A tryptophan on a surface loop was the landmark of this site on the target, the N-acetylmuramoyl-L-alanine amidase of prophage LambdaCh01 from Clostridium. All structures here were computed, and every effect on binding was predicted from them rather than measured.

The target sequence was: MYIINPNLKFRGLSYGNNPKMIILHHAEASDCSIQDIHSWHLNNGWSGCGYNYFIKKDGSIYKGRPGNAIGAHCLSYNSVSIGICTEGRFNIERMGEAQYNSLKELTRYLQNKYNINKIYAHSELNETDCPGKNFPLSKIKKEASSNLQNA

The starting minibinder, of 71 residues, was: MAERVRRIARRYGVDLSGVTPDARRELAFQVARRMGVPQTPASIQRALRDPRFQRGLARLARRHLRRMAEQ

Modelled complex:
């Protein structure tokens, strides 16, 4: 598994994130880069990309906001979580195999790195339909449970 | 926007001084989505003058602080 560092330039990050859970998102955009997300978040007044990781449809994985920084992806949970965003609009499309395989590998990596056993969709914690009705939530949650058993 | 959100919440008895500027902005954007306000800084800045928006903001801000305290 290879994680690309795009060297995003953030503005005024707050630190002290204590990751206890992984939170899953979609970009709600069928074709976008992490640079697009970073620019959109800066334009809205945020410090930059609010997610810690971003997975493109081709399966490439990008580093976003540093893991020790407080996120901007799930209100009330940003200081206790790692946010994974996936390229796509999963209310109207489905996740492809390459992207799902990268989500699975990244989830395993982060569970080991932070000793995390809790995985949530954004919609489980906030009032949103993110990451979309077609997002493979049950599938990735089963993988996350299996990772703990095989650790 | 983050400072205006803090000042408005304070008027309603909610102290957001320990909440990051990004989280204050998230509060405003979430209220905007709930109320059908366009998800742009300009539209939300205008909405922050509306007492109905302000009351929604205060409610969400209180919920935010309760959840943080439970962690």
């Amino acid at each position: 598994m290879y994680i690309i560092n795009p060297n995003l330039k953030f503005r005024g990050l707050s630190y002290g994130n204590n990751p206890k859970m992984i939170i899953l998102h979609h970009a709600e955009a069928s074709d976008c880069s992490i640079q697009d997300i970073h620019s959109w978040h800066l334009n809205n007044g945020w410090s930059g990309c609010g997610y810690n990781y971003f997975i493109k449809k081709d399966g490439s994985i990008y580093k976003g906001r540093p893991g020790n920084a407080i996120g901007a992806h799930c209100l009330s949970y940003n200081s206790v979580s790692i946010g994974i965003c996936t390229e796509g609009r999963f209310n109207i499309e489905r996740m492809g195999e390459a992207q799902y395989n990268s989500l699975k590998e990244l989830t395993r990596y982060l569970q080991n790195k932070y000793n995390i056993n809790k995985i949530y969709a954004h919609s489980e914690l906030n009032e949103t339909d993110c990451p979309g009705k077609n997002f493979p939530l049950s599938k990735i949650k089963k993988e996350a449970s299996s990772n703990l058993q095989n650790a | 926007m983050a400072e205006r959100v803090r000042r408005i919440a304070r008027r309603y008895g909610v102290d957001l001084s320990g909440v990051t500027p990004d989280a204050r902005r998230e509060l405003a954007f979430q209220v905007a989505r709930r109320m059908g306000v366009p998800q742009t800084p300009a539209s939300i800045q205008r909405a922050l003058r509306d007492p109905r928006f302000q009351r929604g903001l205060a409610r969400l801000a209180r919920r935010h602080l309760r959840r943080m305290a439970e962690q």

From the binder's second helix, Asp22, Arg25, Glu26 and Phe29 gathered around that tryptophan, Trp46. The fourth helix lay against another target loop, which carried Leu75 and Ser76. Each step edited the current lead, meaning the best design so far, and was judged against it.

The first step changed Arg67 to Ile, and predicted affinity increased. On the fourth helix, arginine had rested against target Ser76, whereas isoleucine also reached Tyr77, although binder Arg25 lost its packing with Trp46. A compact hydrophobic group probably suited the aromatic neighbour better than a long, charged one. The edit was kept.

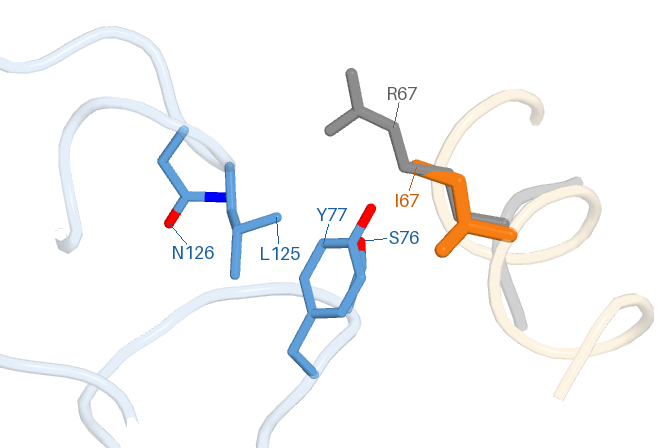
Arg67 to Ile near target Ser76 and Tyr77, with the old side chain gray, the new one orange and target residues blue. The close-ups each come from a single predicted structure, whose polar contacts are dashed; only those that persist from model to model count as bonds in the text.

Pro21 to Arg together with Arg24 to Leu improved the computed affinity. Near the start of the second helix, proline had made no lasting contact, while Arg21 hydrogen-bonded to the backbone of target Gly45. Binder Arg25 also returned to Trp46. Position 24 had no steady target partner before or after. The new bond may have helped, but the two effects could not be separated. Both edits entered the current lead.

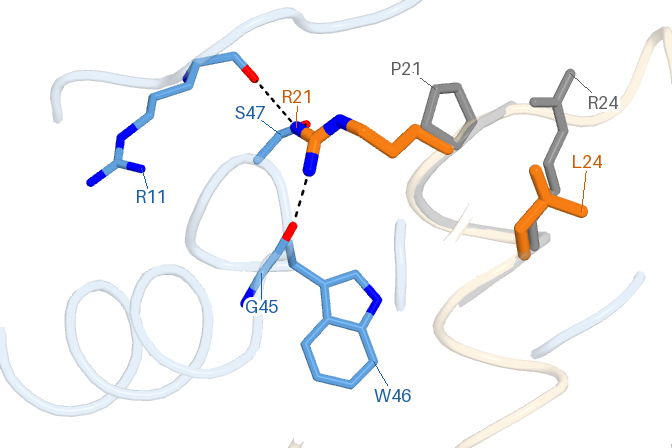
Pro21 to Arg and Arg24 to Leu, with target Arg11, Gly45, Trp46 and Ser47.

For Arg21 to Gln with Ile67 to Val, the prediction was no real difference. Glutamine gave up the bond to target Gly45, and valine preserved the packing with Ser76 and Tyr77. This suggested that the bond was dispensable and a smaller branched residue sufficient at 67. Neither edit was kept.

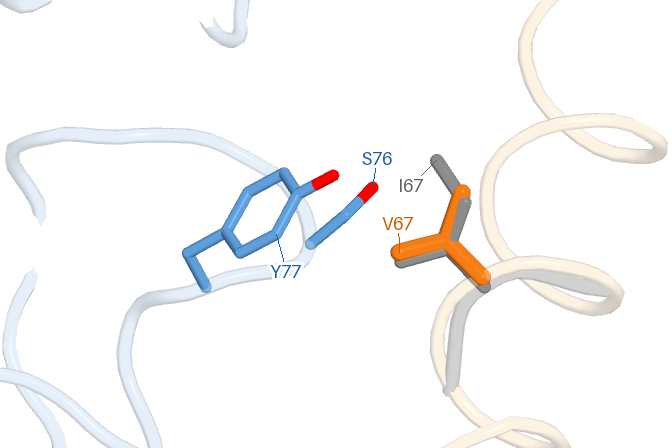
Ile67 to Val beside target Ser76 and Tyr77.

With Phe29 changed to Met, the complex was expected to be far less stable. The ring, on the second helix, had lain against target Asn44 and Trp46. The variant could not be placed reliably on the target, perhaps because a flexible chain was a poor substitute for a flat aromatic face. Phenylalanine stayed.

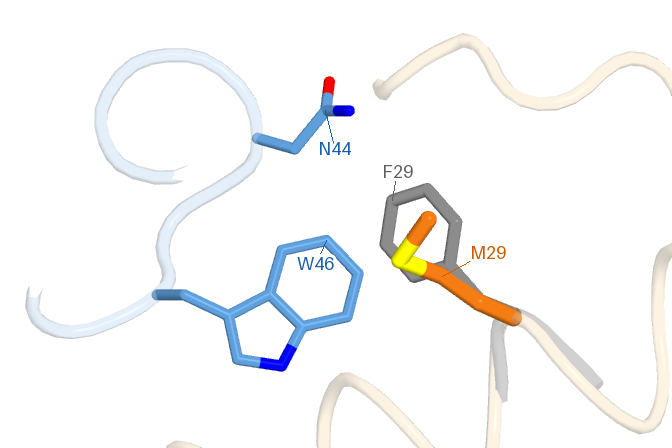
Phe29 to Met, laid onto the earlier design's pose, with target Asn44 and Trp46.

With Leu60 to Pro, the modelled binder appeared to bind far less tightly. Leucine had met target Leu75 from the fourth helix, and no dependable arrangement emerged for the variant. Proline lacks a backbone amide hydrogen, so it may have distorted the helix as well as removing a hydrophobic contact. The edit was dropped.

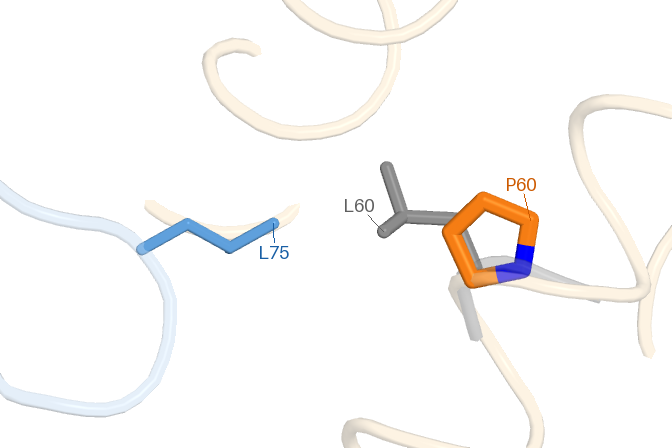
Leu60 to Pro, overlaid on the earlier pose, with target Leu75.

Met68 to Thr produced much looser predicted binding than the current lead. Methionine, late in the fourth helix, had leaned on target Ser76. The variant's placement was uncertain, leaving no contacts to interpret, though threonine's low helix propensity was a possible cause. Methionine remained.

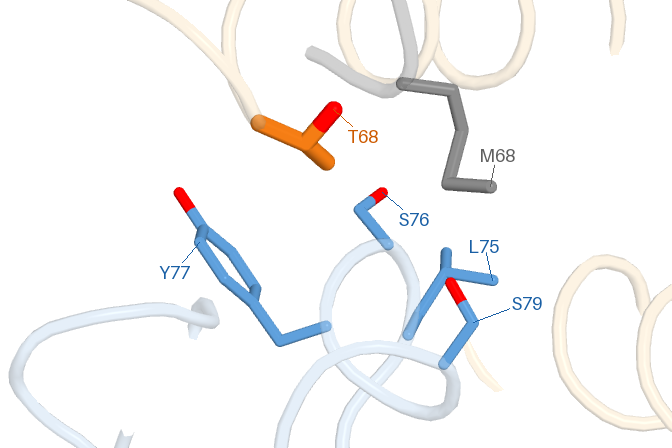
Met68 to Thr, overlaid on the earlier pose, with target Leu75, Ser76, Tyr77 and Ser79.

When Glu26 to Phe was combined with Phe29 to Tyr, predicted affinity decreased sharply. Glutamate had hydrogen-bonded to target Asn78 and the His73 backbone. Phe26 traded those bonds for added packing against His73 and Cys74, and Tyr29 gained hydrogen bonds to Asn44. Meanwhile binder Asp22 lost its backbone bond to Trp46 and its contact with Ala72. The added bulk may have unsettled this neighbour, and the pair was discarded.

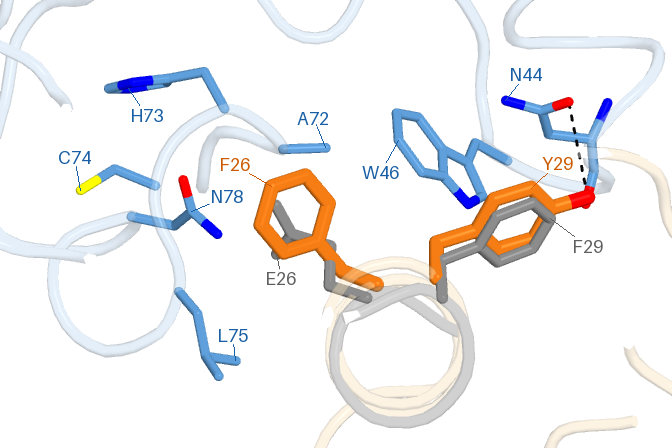
Glu26 to Phe and Phe29 to Tyr, with target Asn44, Trp46, His73, Cys74 and Asn78.

Glu26 to Met with Arg34 to Ser left the computed affinity essentially unaltered. Met26 touched the same target residues as Phe26 had, again without glutamate's hydrogen bonds. Binder Asp22 lost its backbone bond to Trp46 but stayed against Ala72. Farther along the second helix, Ser34 only grazed target Glu127, where arginine had formed a salt bridge. These polar links seemed expendable, unless better packing had offset their loss. The current lead stood.

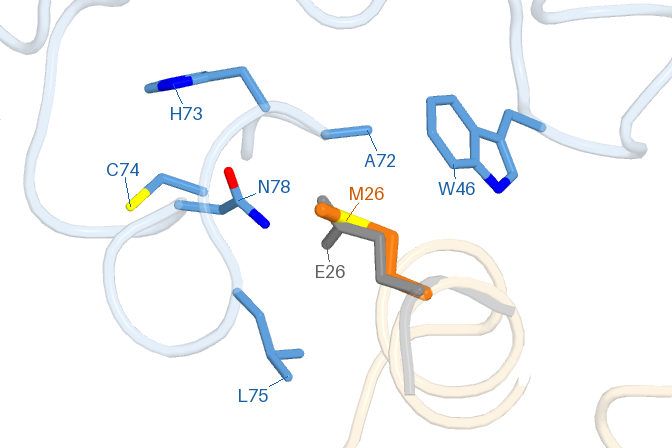
Glu26 to Met among target Trp46, Ala72, His73, Cys74, Leu75 and Asn78.

For Phe29 to Gln, the prediction was far worse binding. With the ring that had covered target Asn44 and Trp46 gone, no convincing complex was found. A polar amide apparently replaced it no better than methionine had, and the edit was rejected.

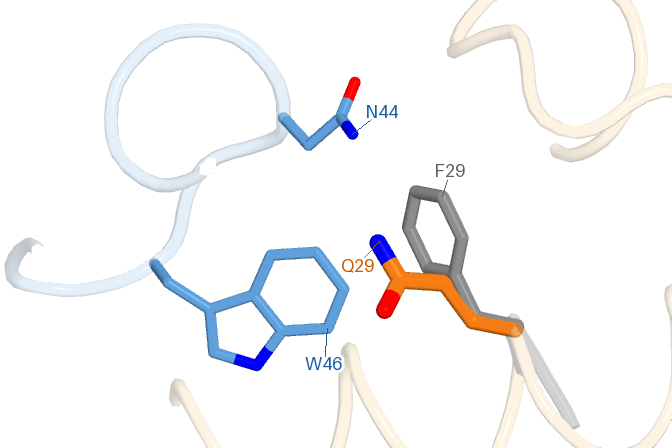
Phe29 to Gln, laid onto the earlier pose, with target Asn44 and Trp46.

Once the binder acquired Arg25 to Val, the complex was predicted to be more stable. Valine surrendered a hydrogen bond to the backbone of target Gly45 but still nestled against Gly45 and Trp46. Next door, binder Glu26 gained bonds to the backbone of Cys74 and Leu75. A short, uncharged side chain may have let the helix settle more favourably. This variant became the current lead.

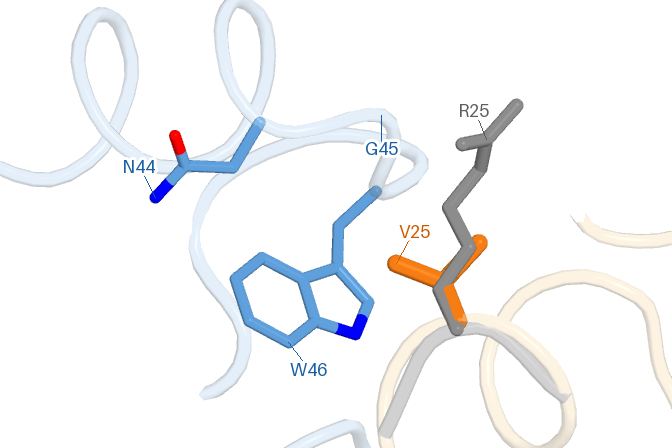
Arg25 to Val beside target Asn44, Gly45 and Trp46.

With Ile67 to Phe, the binder appeared in the model to hold the target far less tightly. The ring still met target Ser76 and Tyr77, but binder Gln71 came away from Val80. Since isoleucine and valine had both fitted, the ring was plausibly too bulky for this end of the interface. Isoleucine was retained.

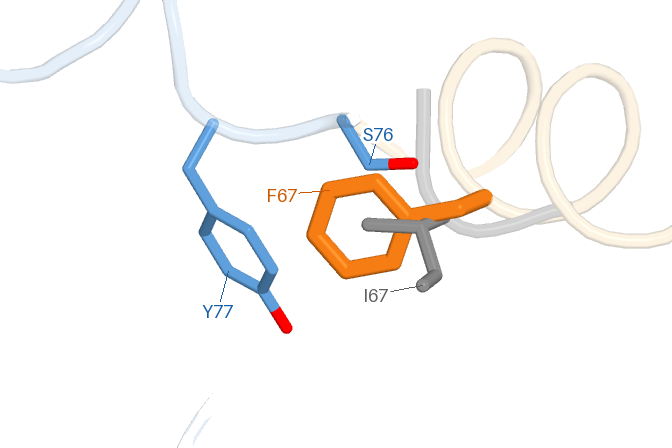
Ile67 to Phe beside target Ser76 and Tyr77.

Met68 to Glu produced predicted binding about equivalent to the current lead's and was not adopted. Glutamate merely brushed target Ser76 and Ser79, so methionine's packing on Ser76 seemed unnecessary. Threonine's penalty, though seen in an earlier lead, therefore more likely reflected its branched shape within a helix than a missing contact.

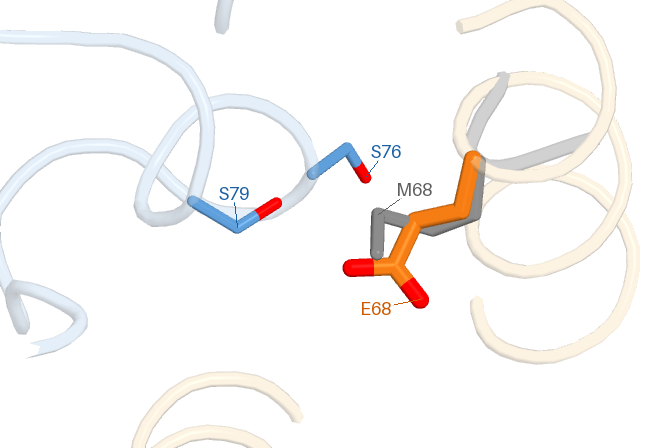
Met68 to Glu near target Ser76 and Ser79.

With Phe29 to Tyr alone, predicted affinity was maintained. Tyrosine kept the ring against target Asn44 and Trp46 and added a bond to the Asn44 backbone, without evident benefit. This pointed to Phe26, or the combination, as the difficulty in the earlier pair, although the lead had since changed. Phe29 stayed.

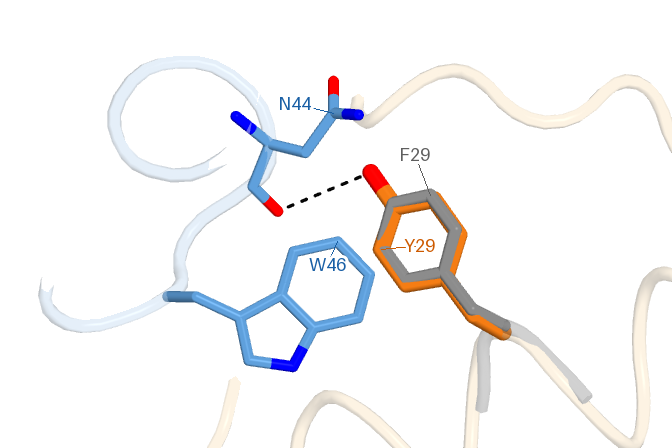
Phe29 to Tyr beside target Asn44 and Trp46.

Computed affinity after Gln71 to His was about unaltered. At the binder's tail, histidine preserved the bond to the backbone of target Ser76 and the contact with Val80. It added packing with Tyr77 and a backbone bond to target Lys20. Extra contacts at a presumably mobile terminus seemed worth little, and the edit was left out.

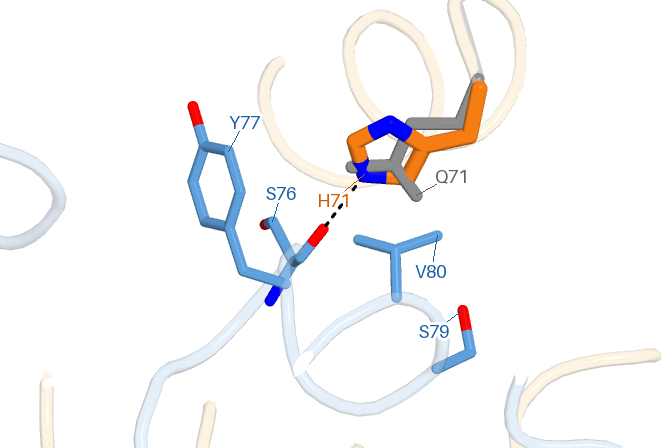
Gln71 to His with target Ser76, Tyr77, Ser79 and Val80.

For Val25 to Lys, the computed verdict was much weaker binding. Lysine restored the bond to the backbone of target Gly45, but it lost Trp46 and brought a positive charge near target Arg11. Repulsion and lost packing probably outweighed the bond, in keeping with valine's earlier advantage over arginine. Valine remained.

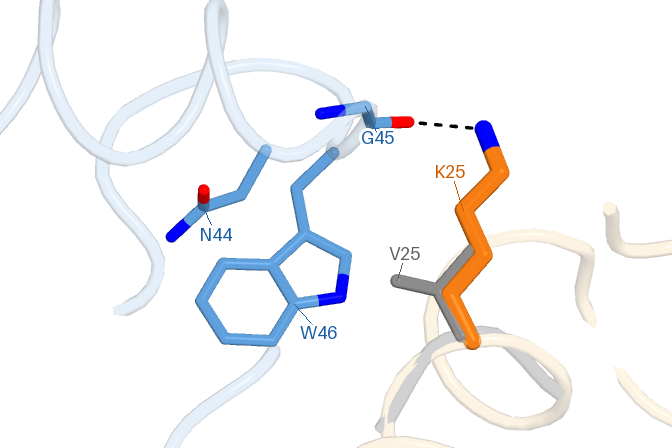
Val25 to Lys beside target Asn44, Gly45 and Trp46.

With Ala23 changed to Met, the complex was expected to be less stable. On the second helix, alanine had only skimmed target Leu75. Methionine made similarly faint contact with Ile70, Leu75 and Asn78, while binder Thr20 gained packing with target Ser14. These contacts did not explain the decline. The edit was dropped.

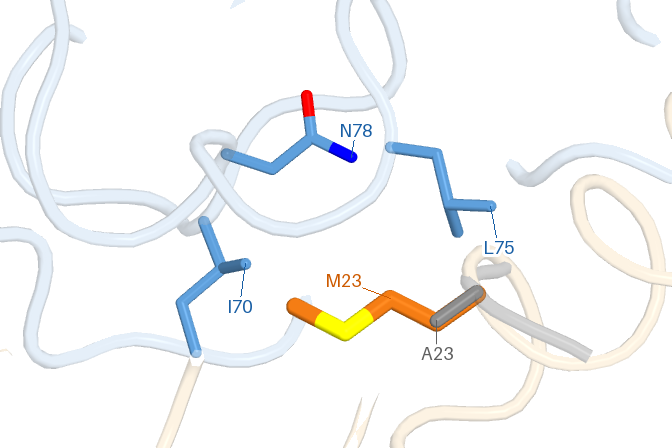
Ala23 to Met near target Ile70, Leu75 and Asn78.

With Asp22 to Glu and Glu26 to Val, the modelled binder appeared to bind about as tightly. Glu22 conserved the salt bridge to target Arg65 and the hydrogen bonds to Ser47. Val26 lost glutamate's bonds but still lay against Trp46, Ala72 and Leu75. Binder Gln30 switched its bond from target Asn126 to the Glu127 backbone, and binder Val25 left Gly45. An acid at 22 and moderate packing at 26 seemed enough, but neither edit was carried forward.

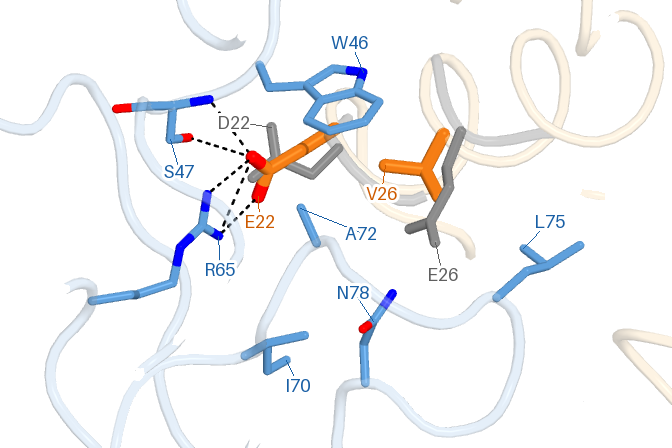
Asp22 to Glu and Glu26 to Val, with target Trp46, Ser47, Arg65, Ala72 and Leu75.

His64 to Lys produced far looser predicted binding than the current lead. Histidine, on the fourth helix, had both hydrogen-bonded to and pressed against target Ser76. Lysine made a backbone bond to Ser76 but packed against Leu75, which lost its contact with binder Leu60. The long chain may have intruded on that hydrophobic pairing. Histidine was kept.

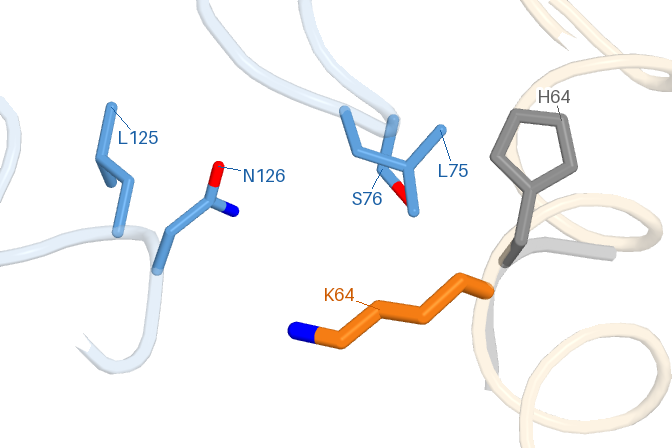
His64 to Lys with target Leu75, Ser76, Leu125 and Asn126.

The Phe29 to Leu variant's predicted affinity decreased. Leucine still reached target Trp46, but neither it nor binder Pro41 packed against Asn44. Hydrophobicity alone apparently did only part of the ring's work, and the edit was not retained.

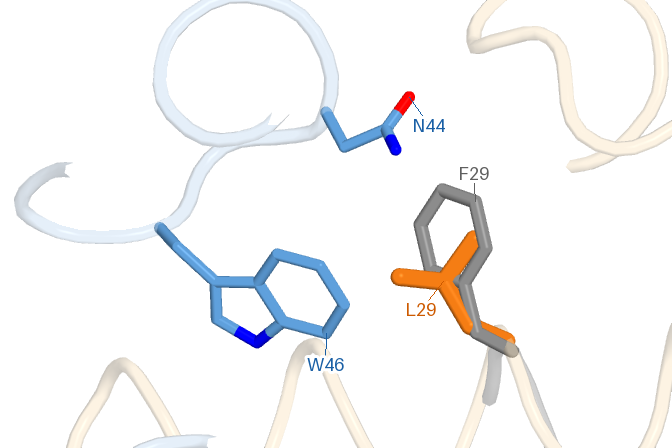
Phe29 to Leu beside target Asn44 and Trp46.

The best design overall emerged from the tenth step and carried Pro21 to Arg, Arg24 to Leu, Arg25 to Val and Arg67 to Ile. It was predicted to bind far better than the starting design, through a confidently modelled interface.

Its sequence was: MAERVRRIARRYGVDLSGVTRDALVELAFQVARRMGVPQTPASIQRALRDPRFQRGLARLARRHLRIMAEQ

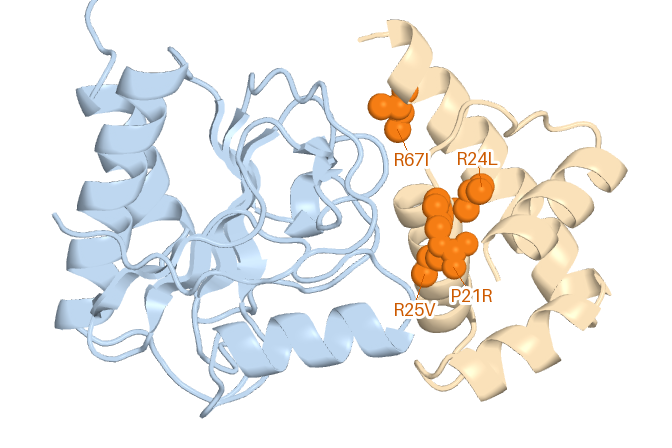
The whole final complex, with the target pale blue, the binder pale orange and side chains that differ from the start as orange spheres.

The predictions favoured a binder that held two target loops with closely fitting side chains. Around target Trp46, this meant an aromatic ring, Phe or Tyr, at binder position 29 and a small hydrophobic residue at 25. An acid at 22 engaged target Ser47 and Arg65, although its removal was never tested. At 26, glutamate supplied both packing and hydrogen bonds, with methionine and valine tolerated in paired edits. Along target Leu75 to Tyr77, the models preferred leucine at 60, histidine at 64 and a compact branched residue at 67.

They disfavoured nonaromatic replacements at 29, long positive side chains at 25 and 64, methionine at 23, and phenylalanine at 67 and probably 26. Proline at 60 and threonine at 68, both poor helix formers, were also costly. Added hydrogen bonds did not reliably raise predicted affinity, and the fit of each side chain appeared to matter more.